# Substitutions in an antibody Fv against an Opitutae RES domain-containing protein

Target sequence: MNFRLDYNRSAFAIFEVTFFGGLTPTWREESGFPAIYATEQEAQIEIAEMLILQLGQFIAGEREFDDAQSISDFILPVKVWSDGSIETERGRRFGAEPW

Starting Fv: VH: QVQLQESGPGLVKPSQTLSLTCSFSGFSLSTSGMGVGWIRQPSGKGLEWLAHIDYEDEKAYNPSLKSRLTISKDTSKNQVSLKITSVTAADTAVYFCARLRKKINSFDDWGQGTLVTVSS VL: DIQMTQSTSSLSASVGDRVTITCRASQDIEFLLSWYQQKPGKAVKLLIYYASRLHSGVPSRFSGSGSGTDYTLTISSLQQEDFATYFCLQTGDGPGTFGQGTKLEIK

Folding the sequences together gives this model.
Amino acid sequence: MNFRLDYNRSAFAIFEVTFFGGLTPTWREESGFPAIYATEQEAQIEIAEMLILQLGQFIAGEREFDDAQSISDFILPVKVWSDGSIETERGRRFGAEPW
Amino acid sequence: QVQLQESGPGLVKPSQTLSLTCSFSGFSLSTSGMGVGWIRQPSGKGLEWLAHIDYEDEKAYNPSLKSRLTISKDTSKNQVSLKITSVTAADTAVYFCARLRKKINSFDDWGQGTLVTVSS
Amino acid sequence: DIQMTQSTSSLSASVGDRVTITCRASQDIEFLLSWYQQKPGKAVKLLIYYASRLHSGVPSRFSGSGSGTDYTLTISSLQQEDFATYFCLQTGDGPGTFGQGTKLEIK
């Protein structure tokens, strides 16, 4: 039987790659739940703002050019469960965790 | 150009400690997102990841070997060292060092490898 | 622990052939897989990262695809210099693990 609450909508989240831990949400709300975006474009805007910041750091001499011109974070579609947790299409689940 | 070169003893007796050094140029471990890892390959066999160390001095070890491995870096000399204690014939292999980049999560430049033989 | 299986240990082909090499993971690794080329006496070369991204300087005849557990490396028109051993690496969970390699030999 399904032991989780019913999900209530589709959304998007941004994930980073860890060296040996796979994908994990890049941003979390103060509640500890992953940050979610109603549309892919809203997530893309966040990625664009990260890139602008990195390029600014290069200009200021604080970051290498190759590093500054690329983003390794990924936008993935997610289901949002009624408790605020998210689930990727491949079934990975992320809740509010003080890990 | 990025270059890495392994150096090691060539021959080690069983129960001794194997010490390897990776000397590299064309990048620095002070640069964000950079790391160096060690991989080995027994003759005619597959590759085995051993350990890596990154620009923040974060270290990771192959769990099956963790009690025998120690990785360290000297950023000012562009060197990374690996020690393997209590070696046996199973540790006979070609040992590679390679650059690990966070953004691509891959080893994008490798050394030529150095053969280490553990006599039995 | 994630096991990577390259079901074919050796493959014979001719120059000009289309060649496909596969890796299968024991569990979902998303797309966190890279492909490497090894030739005797030469440094190992990264070909593909994140399953499908071509590394700088790698010829466009190389491509990668796959997600989840099943991944492929394709060489669209085999060249003389492509005879080598190819292996994959997963970094999606736990210690990084390599496939055992596929040796591509001249027919």

In the starting model, the heavy chain packs against target Phe19 and Phe20, and its CDR-H3 reaches target Val17, Asp67, Ser70 and Ser72. The light chain meets target Val17, Gly22, Leu23, Phe74, Arg90 and Arg92. Numbering is sequential along each chain. All structures and binding effects are model predictions, and experiments could show otherwise. Each round is compared with the parent sequence, the best design up to that point.

## Round 1: heavy-chain Arg101→Tyr / light-chain Phe31→Tyr / Leu32→Arg

Heavy-chain Arg101 grazes target Phe19. Light-chain Phe31 packs against target Leu23 and Phe74, and light-chain Leu32 against target Val17, Gly22 and Leu23.

The set is expected to hurt badly, and yields no reliable pose. Placing a charge against a hydrophobic patch may be costly, but the substitutions cannot be separated.

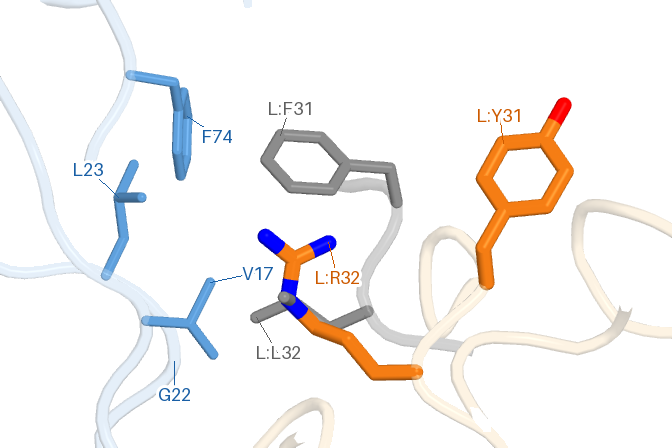
Light-chain Leu32→Arg and Phe31→Tyr with target Val17, Gly22, Leu23 and Phe74 (old side chains gray, new ones orange, target blue). The close-ups each come from a single predicted structure, whose polar contacts are dashed; the text goes by what most predictions agree on, which may be fewer bonds.

## Round 2: heavy-chain Thr31→Asp / Asn105→Tyr / light-chain Gly94→Ile

Heavy-chain Asn105 rests on target Val17. Heavy-chain Thr31 and light-chain Gly94 only brush target Glu64 and Phe20, respectively.

The variant comes out far behind in the prediction, with its placement uncertain. Repulsion from target Glu64 or crowding by the larger side chains could be responsible.

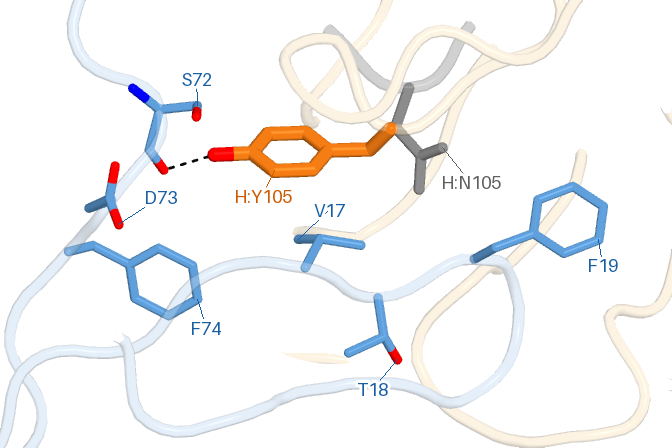
Heavy-chain Asn105→Tyr with target Val17, Thr18, Phe19, Ser72, Asp73 and Phe74.

## Round 3: light-chain Asp28→Glu / Glu30→Arg / Arg53→Trp

Light-chain Asp28 and Glu30 both lie against target Arg90; the glutamate also touches target Leu23 and forms a salt bridge with target Arg92. Light-chain Arg53 skims target Phe74.

These substitutions are expected to reduce affinity sharply, and no dependable complex emerges. Reversing a charge beside the target's arginines is a plausible cause, as is the bulky tryptophan.

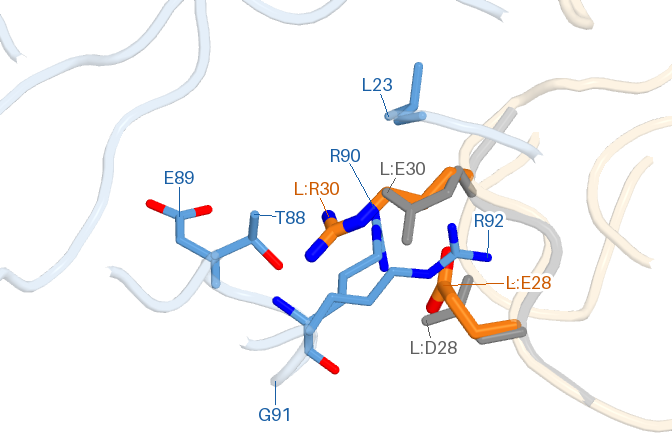
Light-chain Glu30→Arg and Asp28→Glu, overlaid on the parent pose, with target Leu23 and Thr88 through Arg92.

## Round 4: heavy-chain Lys103→Thr / Asn105→Arg / light-chain Gly96→Phe

Heavy-chain Lys103 forms a salt bridge with target Asp67, hydrogen-bonds to the backbone of target Asp67 and Ser70, and packs on target Ser70 and Ser72. Heavy-chain Asn105 contacts target Val17, while light-chain Gly96 grazes target Phe20.

The prediction puts this variant far behind, without a settled pose. Threonine lacks lysine's reach and charge, although the added bulk at the other positions may matter too.

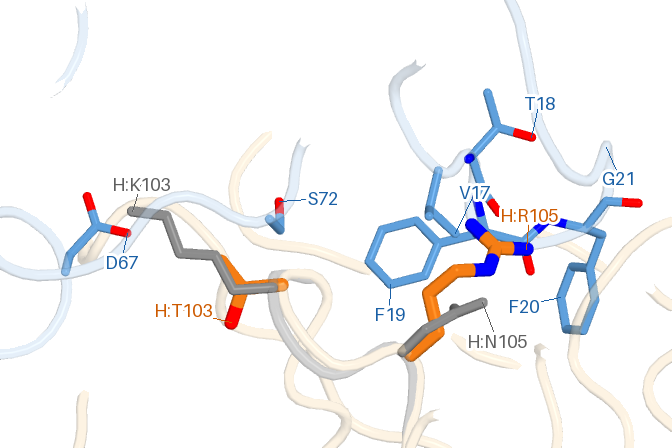
Heavy-chain Lys103→Thr and Asn105→Arg, overlaid on the parent pose, with target Val17 through Gly21, Asp67 and Ser72.

## Round 5: heavy-chain Leu100→Lys / light-chain Arg53→His / Thr91→Leu

Heavy-chain Leu100 packs on target Phe19. Light-chain Arg53 skims target Phe74, and light-chain Thr91 lightly touches target Thr18, Phe19, Phe20 and Gly22.

Predicted affinity is about unchanged, and the parent sequence stays. The lysine keeps the Phe19 packing, probably through its aliphatic stem, and adds a hydrogen bond to that residue's backbone. The histidine makes no lasting contact and the leucine only brushes target Gly21. Packing gained and lost elsewhere may cancel out.

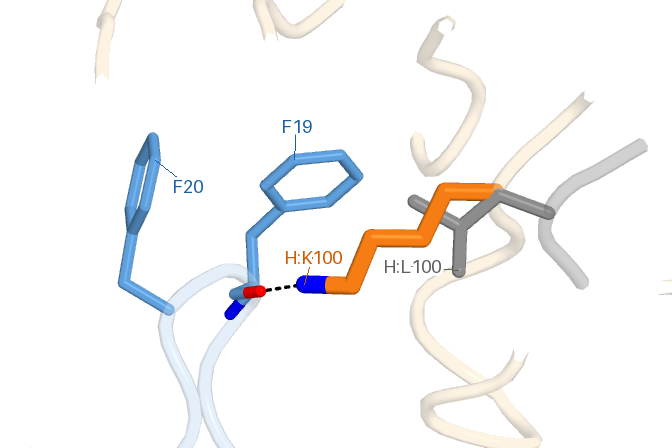
Heavy-chain Leu100→Lys with target Phe19 and Phe20.

## Round 6: light-chain Asp28→Glu

Light-chain Asp28 lies against target Arg90. Lengthening it is expected to neither help nor hurt, and is not retained. Glutamate preserves both charge and contact, which suggests that the other substitutions drove the result in round 3.

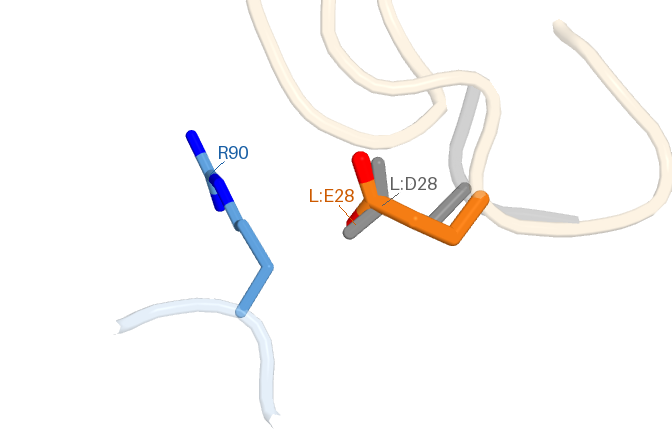
Light-chain Asp28→Glu with target Arg90.

## Round 7: light-chain Arg53→Val

Light-chain Arg53 has only a glancing contact with target Phe74. The valine variant comes out level in the prediction and is set aside. Valine makes no steady contact, so the arginine appears dispensable. Elsewhere, heavy-chain Lys103 gains a hydrogen bond to target Gln54 and packing on target Asp67.

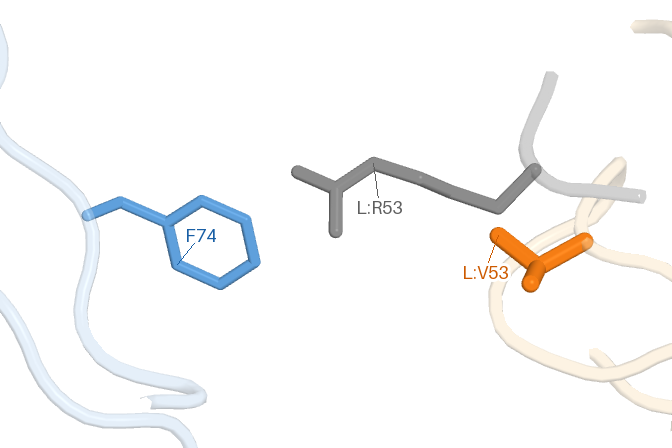
Light-chain Arg53→Val with target Phe74.

## Round 8: heavy-chain Gly35→Ala

Heavy-chain Gly35, in CDR-H1, has no stable contact with the target. Alanine is expected to enhance affinity, and this variant becomes the parent sequence.

The new methyl group packs on target Phe19. Heavy-chain Asp54 also gains contact with that residue, and heavy-chain Leu100 with target Phe20. The methyl probably fills a small gap and seats the aromatic pair more snugly.

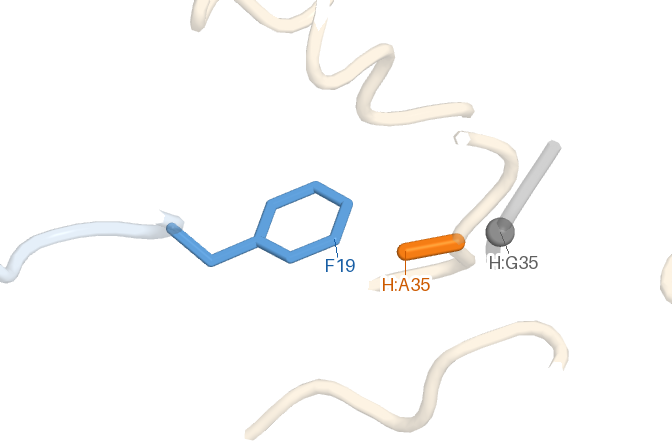
Heavy-chain Gly35→Ala with target Phe19.

## Round 9: light-chain Asp28→Ile

In the current parent sequence, light-chain Asp28 packs on target Arg90 and hydrogen-bonds to it through the backbone. Isoleucine is expected to hurt and is dropped.

It keeps these contacts and adds target Glu89, but its neighbors rearrange. Light-chain Glu30 loses a salt bridge to target Arg90, and light-chain Phe31 and Tyr50 leave target Phe74 as light-chain Leu32 reaches it. Since glutamate is tolerated, an acid may suit this position better than a hydrophobic group.

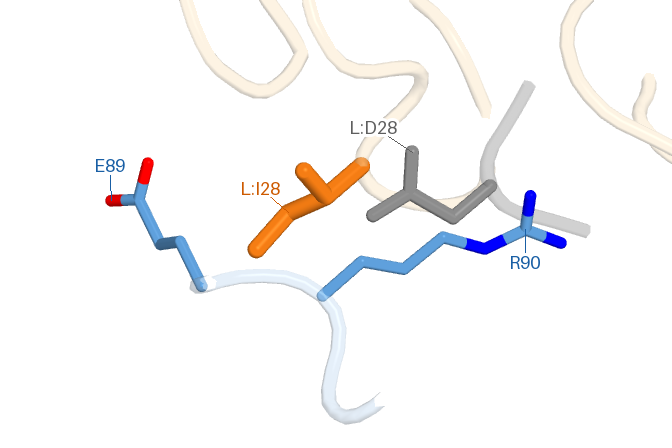
Light-chain Asp28→Ile with target Glu89 and Arg90.

## Round 10: heavy-chain Asp54→Glu / light-chain Asp93→Ser / Pro95→Gln

Heavy-chain Asp54 packs on target Phe19, while light-chain Asp93 and Pro95 brush target Phe20.

The variant roughly ties with the parent sequence in the prediction and is not adopted. Each new residue repeats its predecessor's contact. Heavy-chain Asn105 and light-chain Gly94 gain hydrogen bonds to the target Phe20 backbone, while light-chain Asp28 loses its bond to target Arg90, with no evident net benefit.

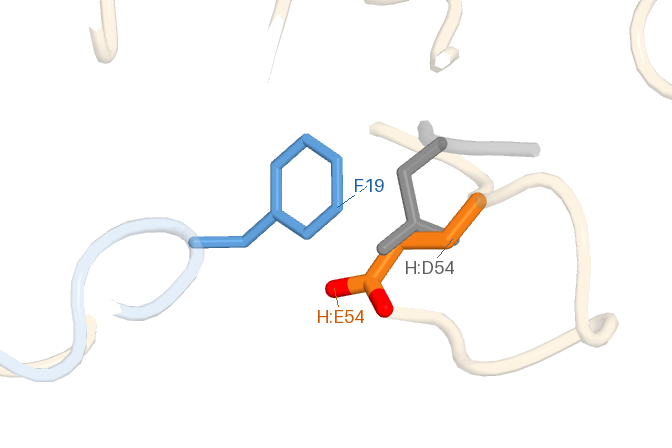
Heavy-chain Asp54→Glu with target Phe19.

## Round 11: heavy-chain Arg101→Phe / light-chain Leu32→Tyr / Gly94→Asn

Light-chain Leu32 rests on target Val17 and Gly22. Heavy-chain Arg101 grazes target Phe19, and light-chain Gly94 grazes target Phe20.

A large loss of affinity is expected, and the model cannot place the Fv with confidence. Each position also changes in round 1 or 2, so these residues may be hard to replace, though none is tested alone.

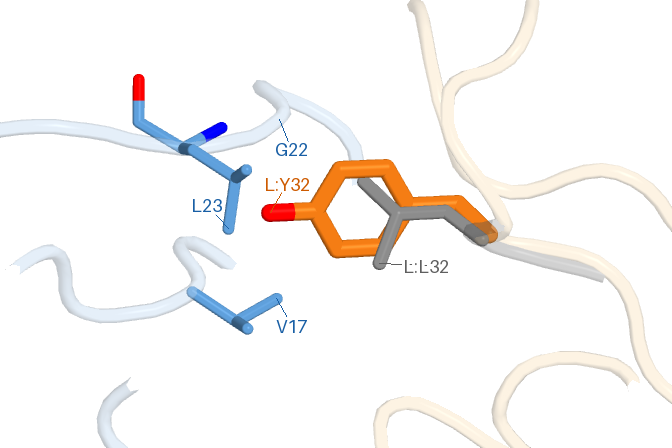
Light-chain Leu32→Tyr, overlaid on the parent pose, with target Val17, Gly22 and Leu23.

## Round 12: heavy-chain Leu100→Trp / light-chain Glu30→Tyr / Arg53→Phe

Heavy-chain Leu100 packs on target Phe19 and Phe20. Light-chain Glu30 pairs with target Arg90, and light-chain Arg53 skims target Phe74.

This combination is expected to hurt severely and gives no trustworthy pose. Tryptophan may overfill a space that accepts the slimmer leucine and lysine, but the other new rings could contribute.

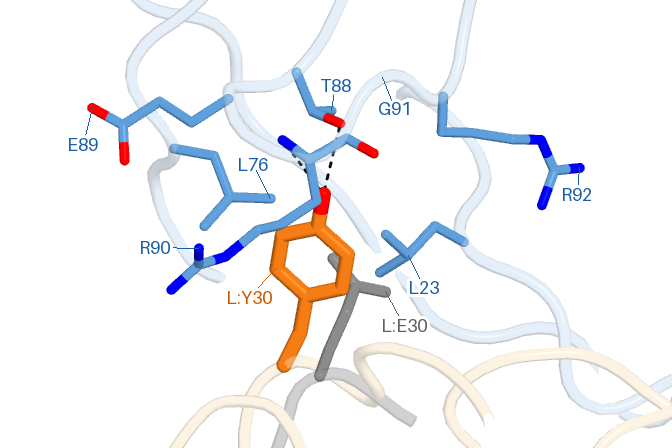
Light-chain Glu30→Tyr with target Leu23, Leu76 and Thr88 through Arg92.

## Round 13: heavy-chain Tyr55→His

Heavy-chain Tyr55 makes marginal contact with target Phe19. Histidine leaves predicted affinity essentially the same and is not kept. It has no persistent target contact, suggesting that the tyrosine contributes little in this parent sequence.

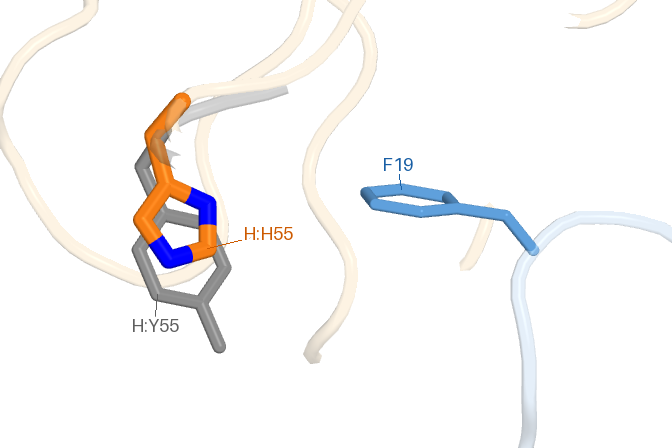
Heavy-chain Tyr55→His with target Phe19.

## Round 14: heavy-chain Asp54→Glu / light-chain Glu30→Gly / Pro95→Gln

Heavy-chain Asp54 packs on target Phe19, light-chain Glu30 forms its salt bridge with target Arg90, and light-chain Pro95 brushes target Phe20.

The variant comes out ahead in the prediction, and all three substitutions enter the parent sequence. The glutamate and glutamine keep the earlier contacts, while the glycine has none. Light-chain contacts with target Arg90 and Phe74 fall away, as does heavy-chain Asn105's with target Val17. Heavy-chain Thr31 now hydrogen-bonds to the target Glu62 backbone, and heavy-chain Ser32 to target Arg63.

The Fv may be settling toward its heavy-chain side. Comparison with round 10 points to the glycine, but that variant also carries light-chain Asp93→Ser, so the credit is uncertain.

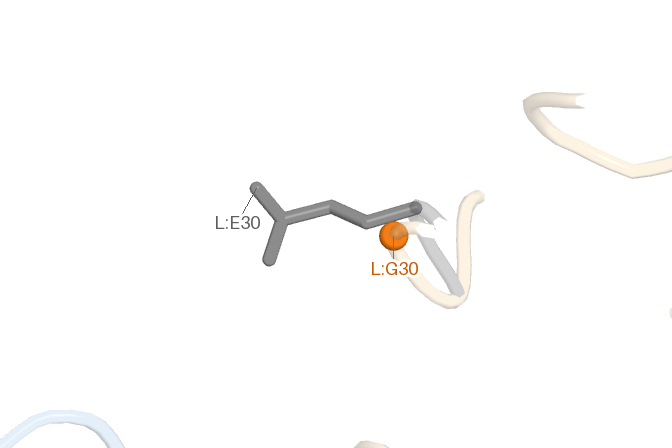
Light-chain Glu30→Gly, with the old binder overlaid on the new pose and no target residue close enough to draw.

## Round 15: light-chain Thr91→Val

Light-chain Thr91 now packs on target Phe20 and shares a backbone hydrogen bond with target Gly21. Valine is expected to help and is carried forward.

It keeps the Phe20 packing, and heavy-chain Asn105 gains contact with target Phe19. Backbone hydrogen bonds from light-chain residues 91 and 94 disappear. Exchanging a hydroxyl for a methyl of similar size probably suits the aromatic neighbor enough to offset those losses.

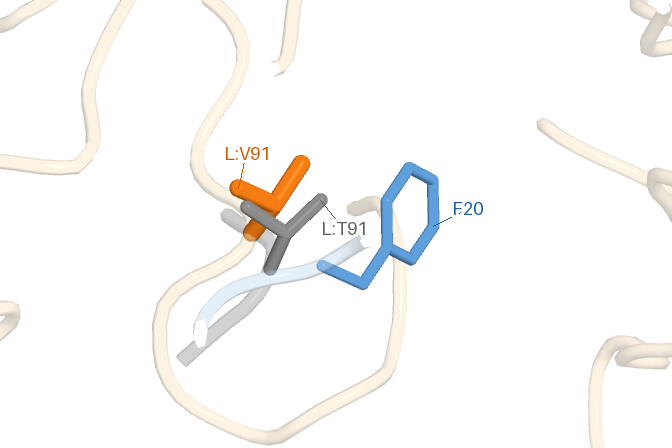
Light-chain Thr91→Val with target Phe20.

## The resulting design

The best design carries heavy-chain Gly35→Ala / Asp54→Glu and light-chain Glu30→Gly / Thr91→Val / Pro95→Gln. It comes out far ahead of the start in the prediction, with a confidently modelled interface.

Final Fv: VH: QVQLQESGPGLVKPSQTLSLTCSFSGFSLSTSGMAVGWIRQPSGKGLEWLAHIEYEDEKAYNPSLKSRLTISKDTSKNQVSLKITSVTAADTAVYFCARLRKKINSFDDWGQGTLVTVSS VL: DIQMTQSTSSLSASVGDRVTITCRASQDIGFLLSWYQQKPGKAVKLLIYYASRLHSGVPSRFSGSGSGTDYTLTISSLQQEDFATYFCLQVGDGQGTFGQGTKLEIK

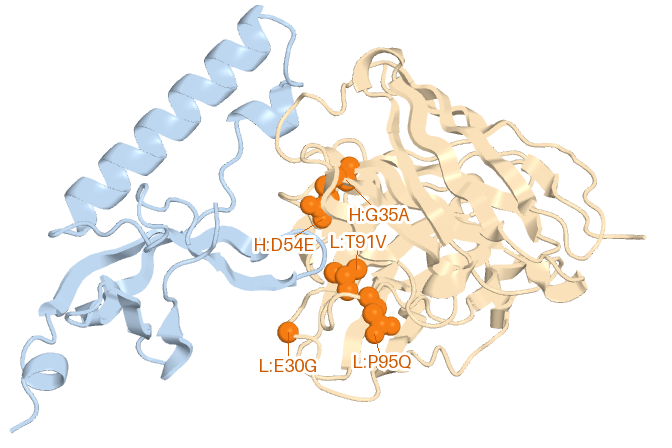
The final complex, with the target pale blue, the binder pale orange and side chains that differ from the start as orange spheres.

## What the target asks of a binder

The predictions favor close packing around target Phe19 and Phe20. Heavy-chain Ala35, Glu54, Tyr55, Leu100, Lys102 and Asn105 surround the former; heavy-chain Trp49, His52, Leu100 and Phe107 and light-chain Val91 enclose the latter. The clearest predicted gains come from small nonpolar groups, alanine at heavy-chain 35 and valine at light-chain 91.

Around this core, the models favor basic CDR-H3 residues: heavy-chain Arg99 pairs with target Glu64, Lys102 with target Glu16, and both Arg101 and Lys103 with target Asp67. Small polar residues at heavy-chain 31 and 32 supply hydrogen bonds to target Glu62 and Arg63. The light-chain salt bridge to target Arg90 appears expendable.

The predictions disfavor isoleucine at light-chain 28. They also disfavor combinations that put large aromatics into CDR-H3, enlarge the CDR-L3 glycines, replace light-chain Leu32 or heavy-chain Lys103, or place arginine beside the target's arginines, although none of those changes is tested in isolation.